Biochemist: What surface does this nanobody cover on its target, a chemoreceptor zinc-binding domain-containing protein from Pseudomonadota?

The target sequence is: MSGLSTSAMDKRPFKGKGGSEGMSQWVLEWQHRNARALERVVRDMEAVAQESKRMPGSQWYLYLHSRKDTGQRFLMWRSYGARKHVHVSWDRMKAMLERMDASAREHYEEVNLMAQLLNAKEKAARTALNLANALLEGSEE

The starting nanobody is: QLQLVESGGGLVQAGGSMRLSCAASRNIPILKMGWHRQAPGKQRELVAKIYLSYTIYADSVKGRFTISRDNTKNTVYLQMNSLKVEDTAVYYCAAFVGSEMETYWGQGTQVTVSS

Co-folded model of the target and the binder:
Amino acid sequence: MSGLSTSAMDKRPFKGKGGSEGMSQWVLEWQHRNARALERVVRDMEAVAQESKRMPGSQWYLYLHSRKDTGQRFLMWRSYGARKHVHVSWDRMKAMLERMDASAREHYEEVNLMAQLLNAKEKAARTALNLANALLEGSEE
Amino acid sequence: QLQLVESGGGLVQAGGSMRLSCAASRNIPILKMGWHRQAPGKQRELVAKIYLSYTIYADSVKGRFTISRDNTKNTVYLQMNSLKVEDTAVYYCAAFVGSEMETYWGQGTQVTVSS
């Protein structure tokens, strides 16, 4: 924008271009990348949760939770109960899986690892998105 | 029942490239698809797997092979570059259907890499 002229002249519109606008573009690009990453992760979380409910003979499933205060999404194991379904830690579930055949146990272990990875990726993308938004708000001064 | 239809195998010179394709007969949710191979006298081994949007490769093919998936067609691909004689094997497509706890296999396609 080297052609922008100022000062004594005239009716030309203010040109808001400069270093701070360039930095805002870099932050906006970063924000967009992390927003898209978050959307992809959440869709994968939904797919894993939905598929876990279709596993034959399973009394455990992955539930996709949303924290009210932060909006964080994460997968957690739950078991069916007579009155309500309850959270099950992976350590406790792993102990019960020892009674299953090796093929089924390996599948649950793989699903759990995928759930842990998705939880980590959601948190990373959400954190980055929150930081990008804060930077953009601070740059309005 | 799910059927897997493979295509793309054949004969190729070392250093060459080849692309395998595998299409599922039904449009149902399939979380895991992948490729295994079995060389003569050896056990079947994992080559590459795609779980949702994430990929895993055997160490022997990393950087040379690429697995990809077209979810709109329930089709998985294996792009094989810089092929070596030791890549010679029957390549099998696999799909895991979690609702059935079943792995379905293709018929296999021969890949032969000549020196």

Structural biologist: A mostly helical one. One stretch of the target presents acidic D44 and E51 before turning into a loop at M55 and P56. Another runs from A104 to K121, mixing polar H107 and E110 with hydrophobic M114 and L118. All the structures and effects we discuss come from a structural model, so they are plausible predictions that no measurement has confirmed.

Biochemist: What does S53R do in the binder's CDR2?

Structural biologist: It is predicted to strengthen binding greatly. Serine hydrogen-bonds to target D44, whereas arginine forms a salt bridge with it and lies against target R40. The charge pairing probably outweighs any repulsion from R40. This mutant becomes the working design, our reference until another improves on it.

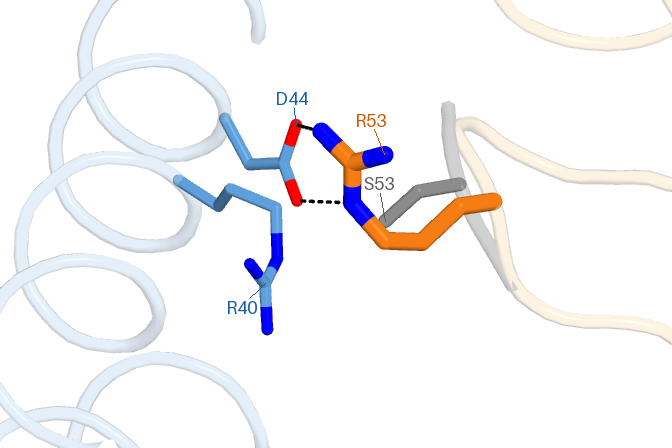
S53R beside target R40 and D44, with the old side chain gray, the new one orange and target residues blue. Throughout, dashed lines are the polar contacts of just the one model drawn; only those that persist from model to model count as bonds in the text.

Biochemist: And Y51M, in the same loop?

Structural biologist: That change is predicted to weaken binding sharply. Tyrosine rests against target E110 and M114, and methionine trades E110 for V111. Binder P29 gains target R54, but binder L31 loses target A47 and V48, and binder K32 loses its hydrogen bond to target H107. The ring may help position its neighbors, and it stays.

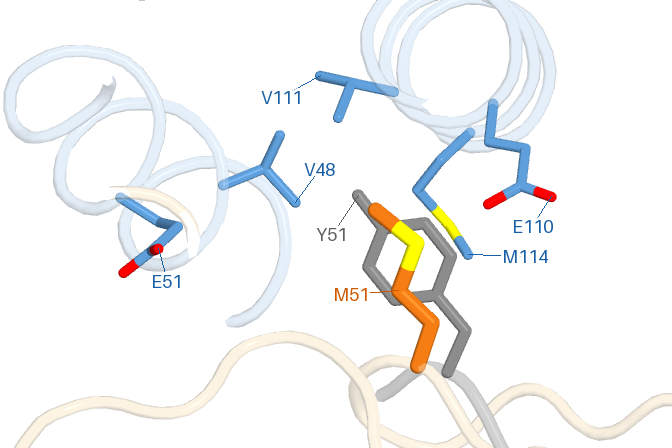
Y51M with target V48, E51, E110, V111 and M114.

Biochemist: How does Y54N fare, also in CDR2?

Structural biologist: Predicted binding is essentially unchanged. Tyrosine spans target M114, L118 and K121, while asparagine reaches only M114, so the outer contacts seem dispensable here. The working design keeps Y54.

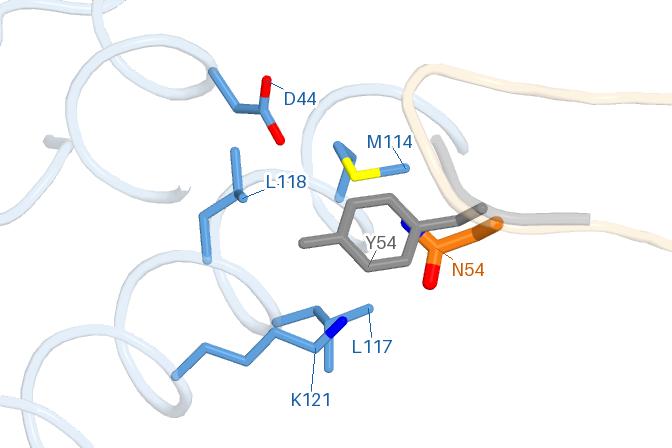
Y54N with target D44, M114, L117, L118 and K121.

Biochemist: What about L52I in that loop?

Structural biologist: It is predicted to weaken binding severely, so leucine remains. L52 fits against target D44, V48 and M114, but the mutant cannot be placed reliably. Branching nearer the backbone may spoil the fit, though there are no trustworthy new contacts to show it.

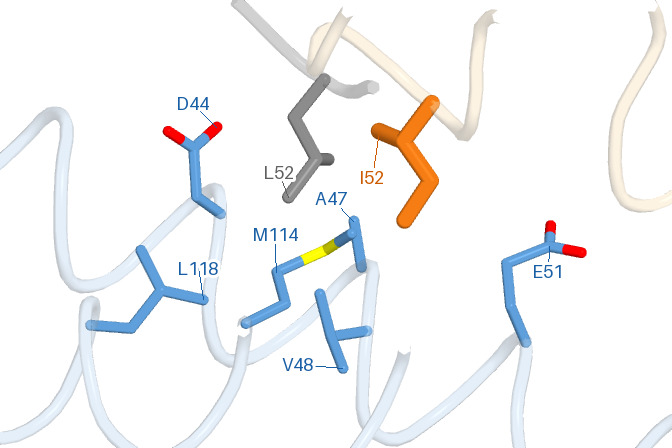
L52I with target D44, A47, V48, E51, M114 and L118.

Biochemist: What happens with G98S in CDR3?

Structural biologist: This is predicted to strengthen binding, and it joins S53R in the working design. Glycine only grazes target E51, M55 and P56, while serine settles against E51. Binder Y51 gains a hydrogen bond to that glutamate, and binder P29 and K32 gain packing against target R54 and E110, respectively. The benefit may be spread across these adjustments.

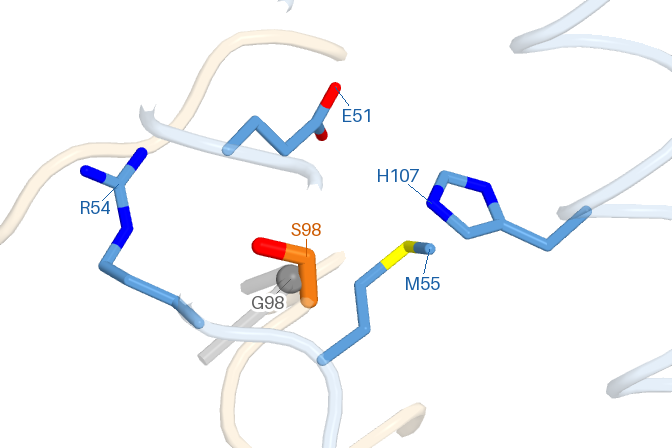
G98S with target E51, R54, M55 and H107.

Biochemist: Back in CDR2, how does R53K compare?

Structural biologist: Lysine is predicted to weaken binding. Arginine makes a salt bridge to target D44 despite nearby R43, but lysine finds no lasting partner. Positive charge alone seems insufficient, perhaps because arginine's longer, forked side chain meets the carboxylate better. R53 stays.

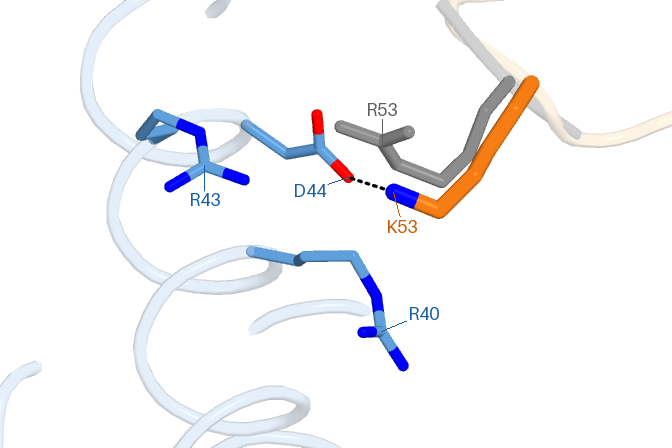
R53K with target R40, R43 and D44.

Biochemist: What does the charge reversal E100R do in CDR3?

Structural biologist: It is predicted to leave binding about the same. Glutamate just brushes target P56, and arginine holds no stable contact, which suggests a peripheral position. The change is not carried forward.

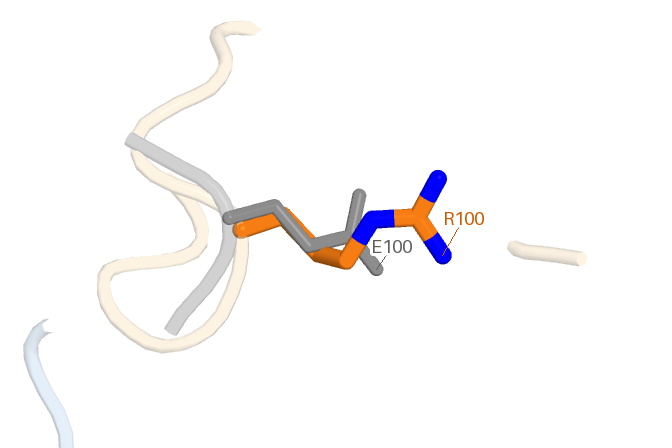
E100R, with no target residue close enough to be drawn.

Biochemist: And Y51M, now that the binder has S98?

Structural biologist: Binding is again predicted to weaken, though less steeply. Methionine contacts target V111 and M114 but gives up tyrosine's packing on target E110 and hydrogen bond to target E51. Binder S98 forms its own bond to that glutamate, apparently without making up the loss.

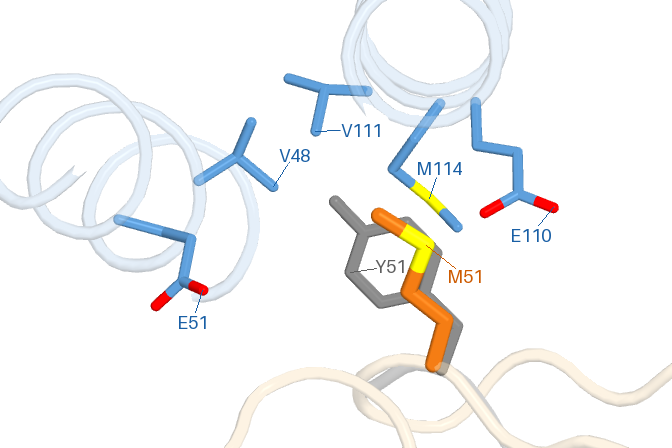
Y51M in the S98 background, with target V48, E51, E110, V111 and M114.

Biochemist: What about Y51V at that position?

Structural biologist: Valine is predicted to weaken binding greatly. Of tyrosine's target partners, E51, E110 and M114, it retains only M114. It is probably too short to bridge the two helical stretches, so the working design keeps tyrosine.

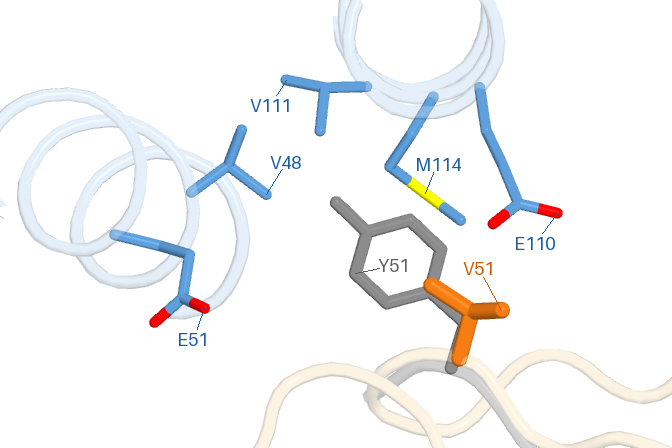
Y51V with target V48, E51, E110, V111 and M114.

Biochemist: How does the neighboring change L52Y turn out?

Structural biologist: A large weakening of binding is predicted. Leucine sits against target D44 and M114, whereas the tyrosine mutant has no dependable modelled arrangement. The ring might be too bulky, but that is conjecture. L52 is retained.

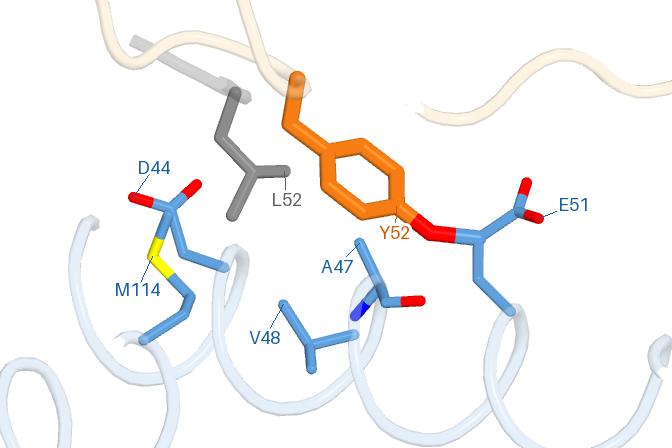
L52Y with target D44, A47, V48, E51 and M114.

Biochemist: Over in CDR1, what does L31F do?

Structural biologist: It is predicted to weaken binding and is set aside. Leucine touches target A47 and E51, while phenylalanine reaches E51, H107, V111 and M114. However, binder K32 loses its hydrogen bond to target H107, and binder Y51 switches its bond from target E51 to E110. The added bulk seems to disturb the polar network.

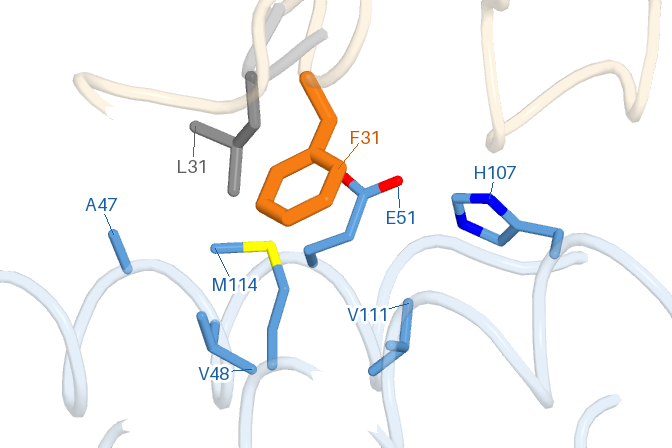
L31F with target A47, V48, E51, H107, V111 and M114.

Biochemist: And M101H in CDR3?

Structural biologist: Histidine is predicted to weaken binding. Methionine nestles among target M55, P56, A104 and H107. Histidine adds a hydrogen bond to the A104 backbone but loses M55, so a flexible hydrophobic chain likely suits this patch better. M101 stays.

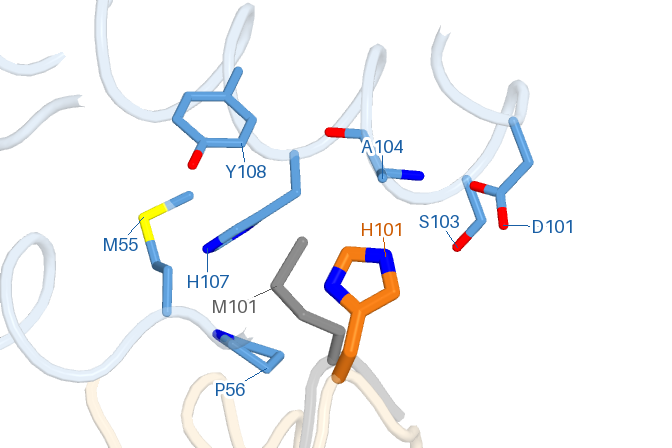
Binder M101H with target residues including M55, P56, A104, H107 and Y108.

Biochemist: What is the result for L52R in CDR2?

Structural biologist: Binding is predicted to weaken drastically. Leucine's contacts with target D44 and M114 give way to an uncertain placement. Even with an aspartate nearby, a long charged chain may not fit this partly hydrophobic site, and leucine stays.

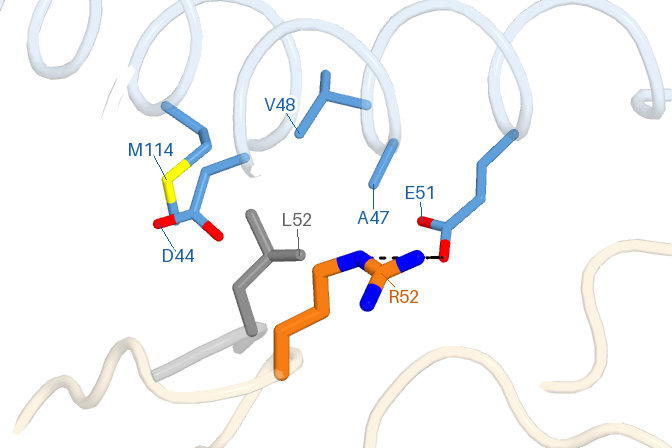
L52R with target D44, A47, V48, E51 and M114.

Biochemist: How about F96I in CDR3?

Structural biologist: That change is predicted to weaken binding and is not kept. Phenylalanine leans on target H107, which isoleucine scarcely reaches. A broad aromatic ring probably offers histidine a better surface.

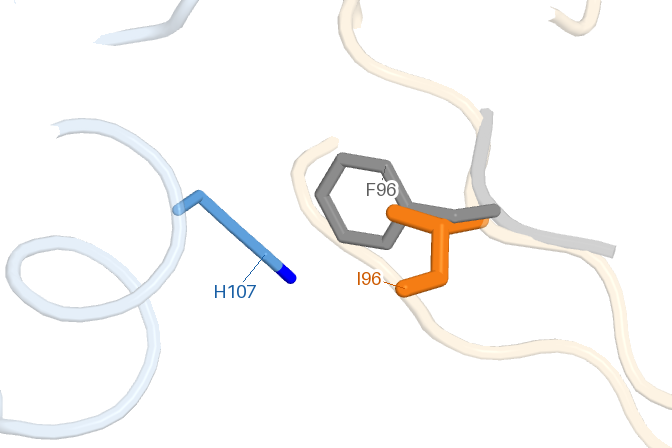
F96I with target H107.

Biochemist: What does Y54F do in CDR2?

Structural biologist: Removing the hydroxyl is predicted to weaken binding, so tyrosine remains. Phenylalanine keeps target M114, L118 and K121 and adds L117, but loses tyrosine's packing and hydrogen bond with target D44. That bond was absent from the working design in the Y54N comparison, which may explain why that change was neutral.

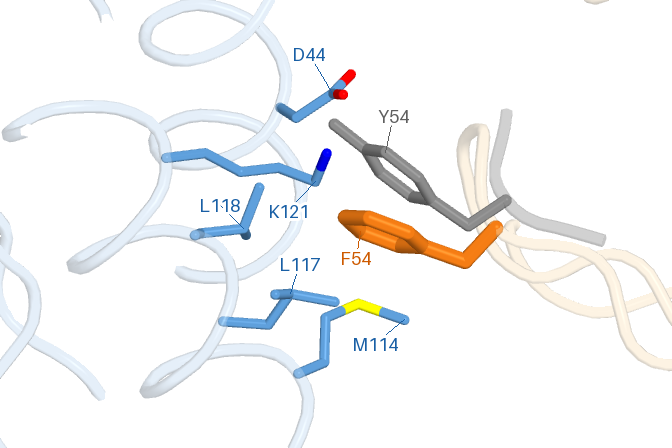
Y54F with target D44, M114, L117, L118 and K121.

Biochemist: And F96Q, back in CDR3?

Structural biologist: Glutamine is predicted to weaken binding. It loses the ring's contact with target H107 and merely skims E110. Binder S98 gains hydrogen bonds to target E51 and H107, but these apparently cannot replace aromatic packing. F96 stays.

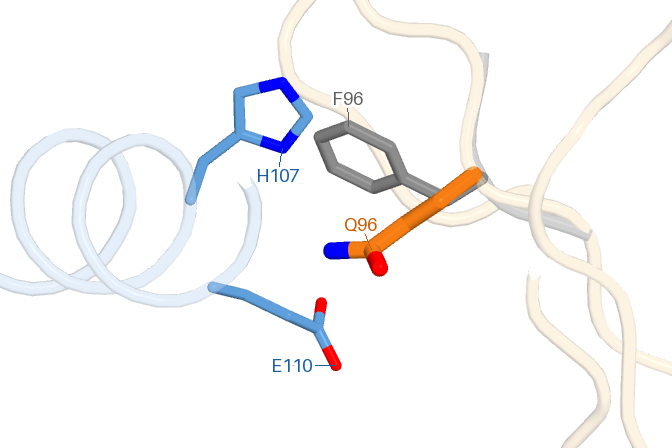
F96Q with target H107 and E110.

Biochemist: How does Y51I fare in CDR2?

Structural biologist: It is predicted to weaken binding greatly and is dropped. Isoleucine still contacts target E110 and M114, but cannot hydrogen-bond to target E51. Binder L31 also loses target A47, and binder L52 loses M114. Every replacement at this position points to a role for tyrosine's shape, its hydroxyl or both.

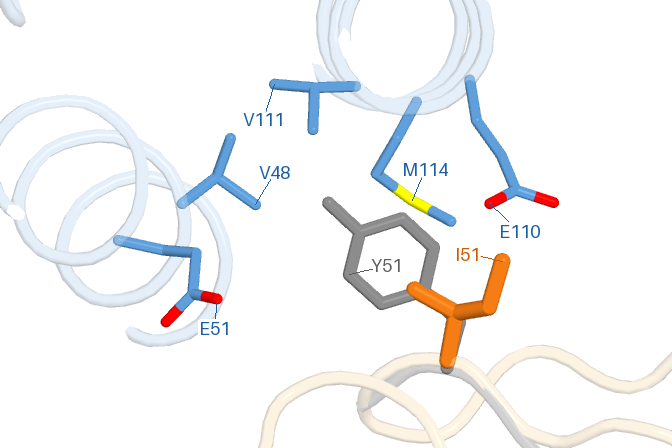
Y51I with target V48, E51, E110, V111 and M114.

Biochemist: What happens with L31N in CDR1?

Structural biologist: Asparagine is predicted to strengthen binding and enters the working design. Leucine lies against target A47 and E51, while asparagine gives up A47 and adds a hydrogen bond to E51. A compact donor seems to suit this carboxylate, even though binder L52 loses contact with target M114.

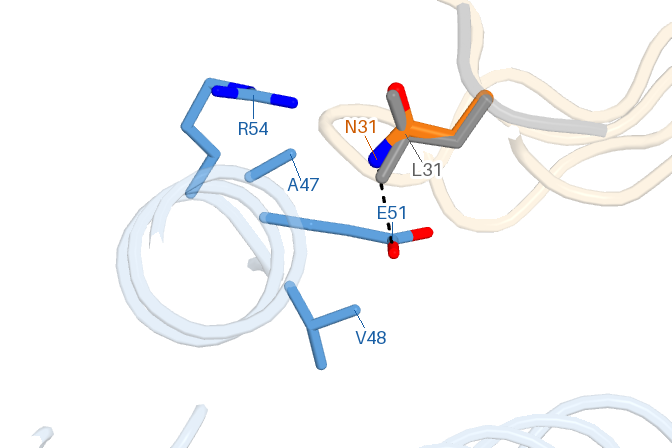
L31N with target A47, V48, E51 and R54.

Biochemist: Which design comes out best overall?

Structural biologist: The one combining S53R, G98S and L31N, which is predicted to bind far more strongly than the start and has a confidently modelled interface.

Its sequence is: QLQLVESGGGLVQAGGSMRLSCAASRNIPINKMGWHRQAPGKQRELVAKIYLRYTIYADSVKGRFTISRDNTKNTVYLQMNSLKVEDTAVYYCAAFVSSEMETYWGQGTQVTVSS

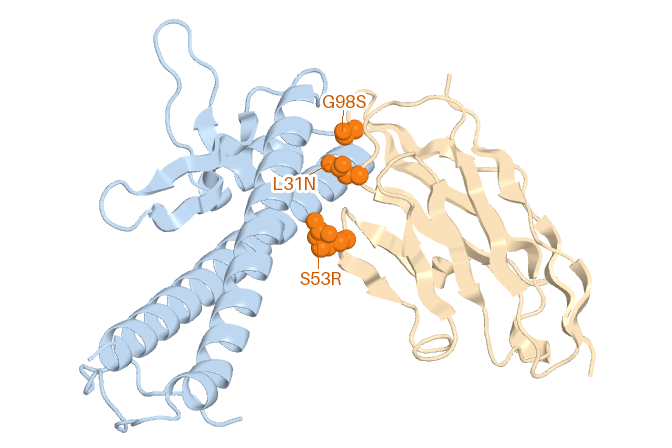
The whole final complex, with the target pale blue, the binder pale orange and the side chains changed by L31N, S53R and G98S as orange spheres.

Biochemist: So what does this target want from a binder?

Structural biologist: The predictions favor well-fitted polar partners for its acidic residues. Target D44 takes a salt bridge from binder R53 and a hydrogen bond from Y54. Target E51 is met by the binder's compact N31 and S98 and by its Y51, whose ring also spans target E110 and M114. Binder K32 and K49 pair with target E110, though no mutant tests them.

For packing, the predictions favor leucine at binder position 52, an aromatic ring at 96 against target H107, and methionine at 101 beside target M55 and P56. They most strongly disfavor replacing binder Y51 or L52, and also argue against phenylalanine at 31 or 54, lysine at 53, isoleucine or glutamine at 96, and histidine at 101.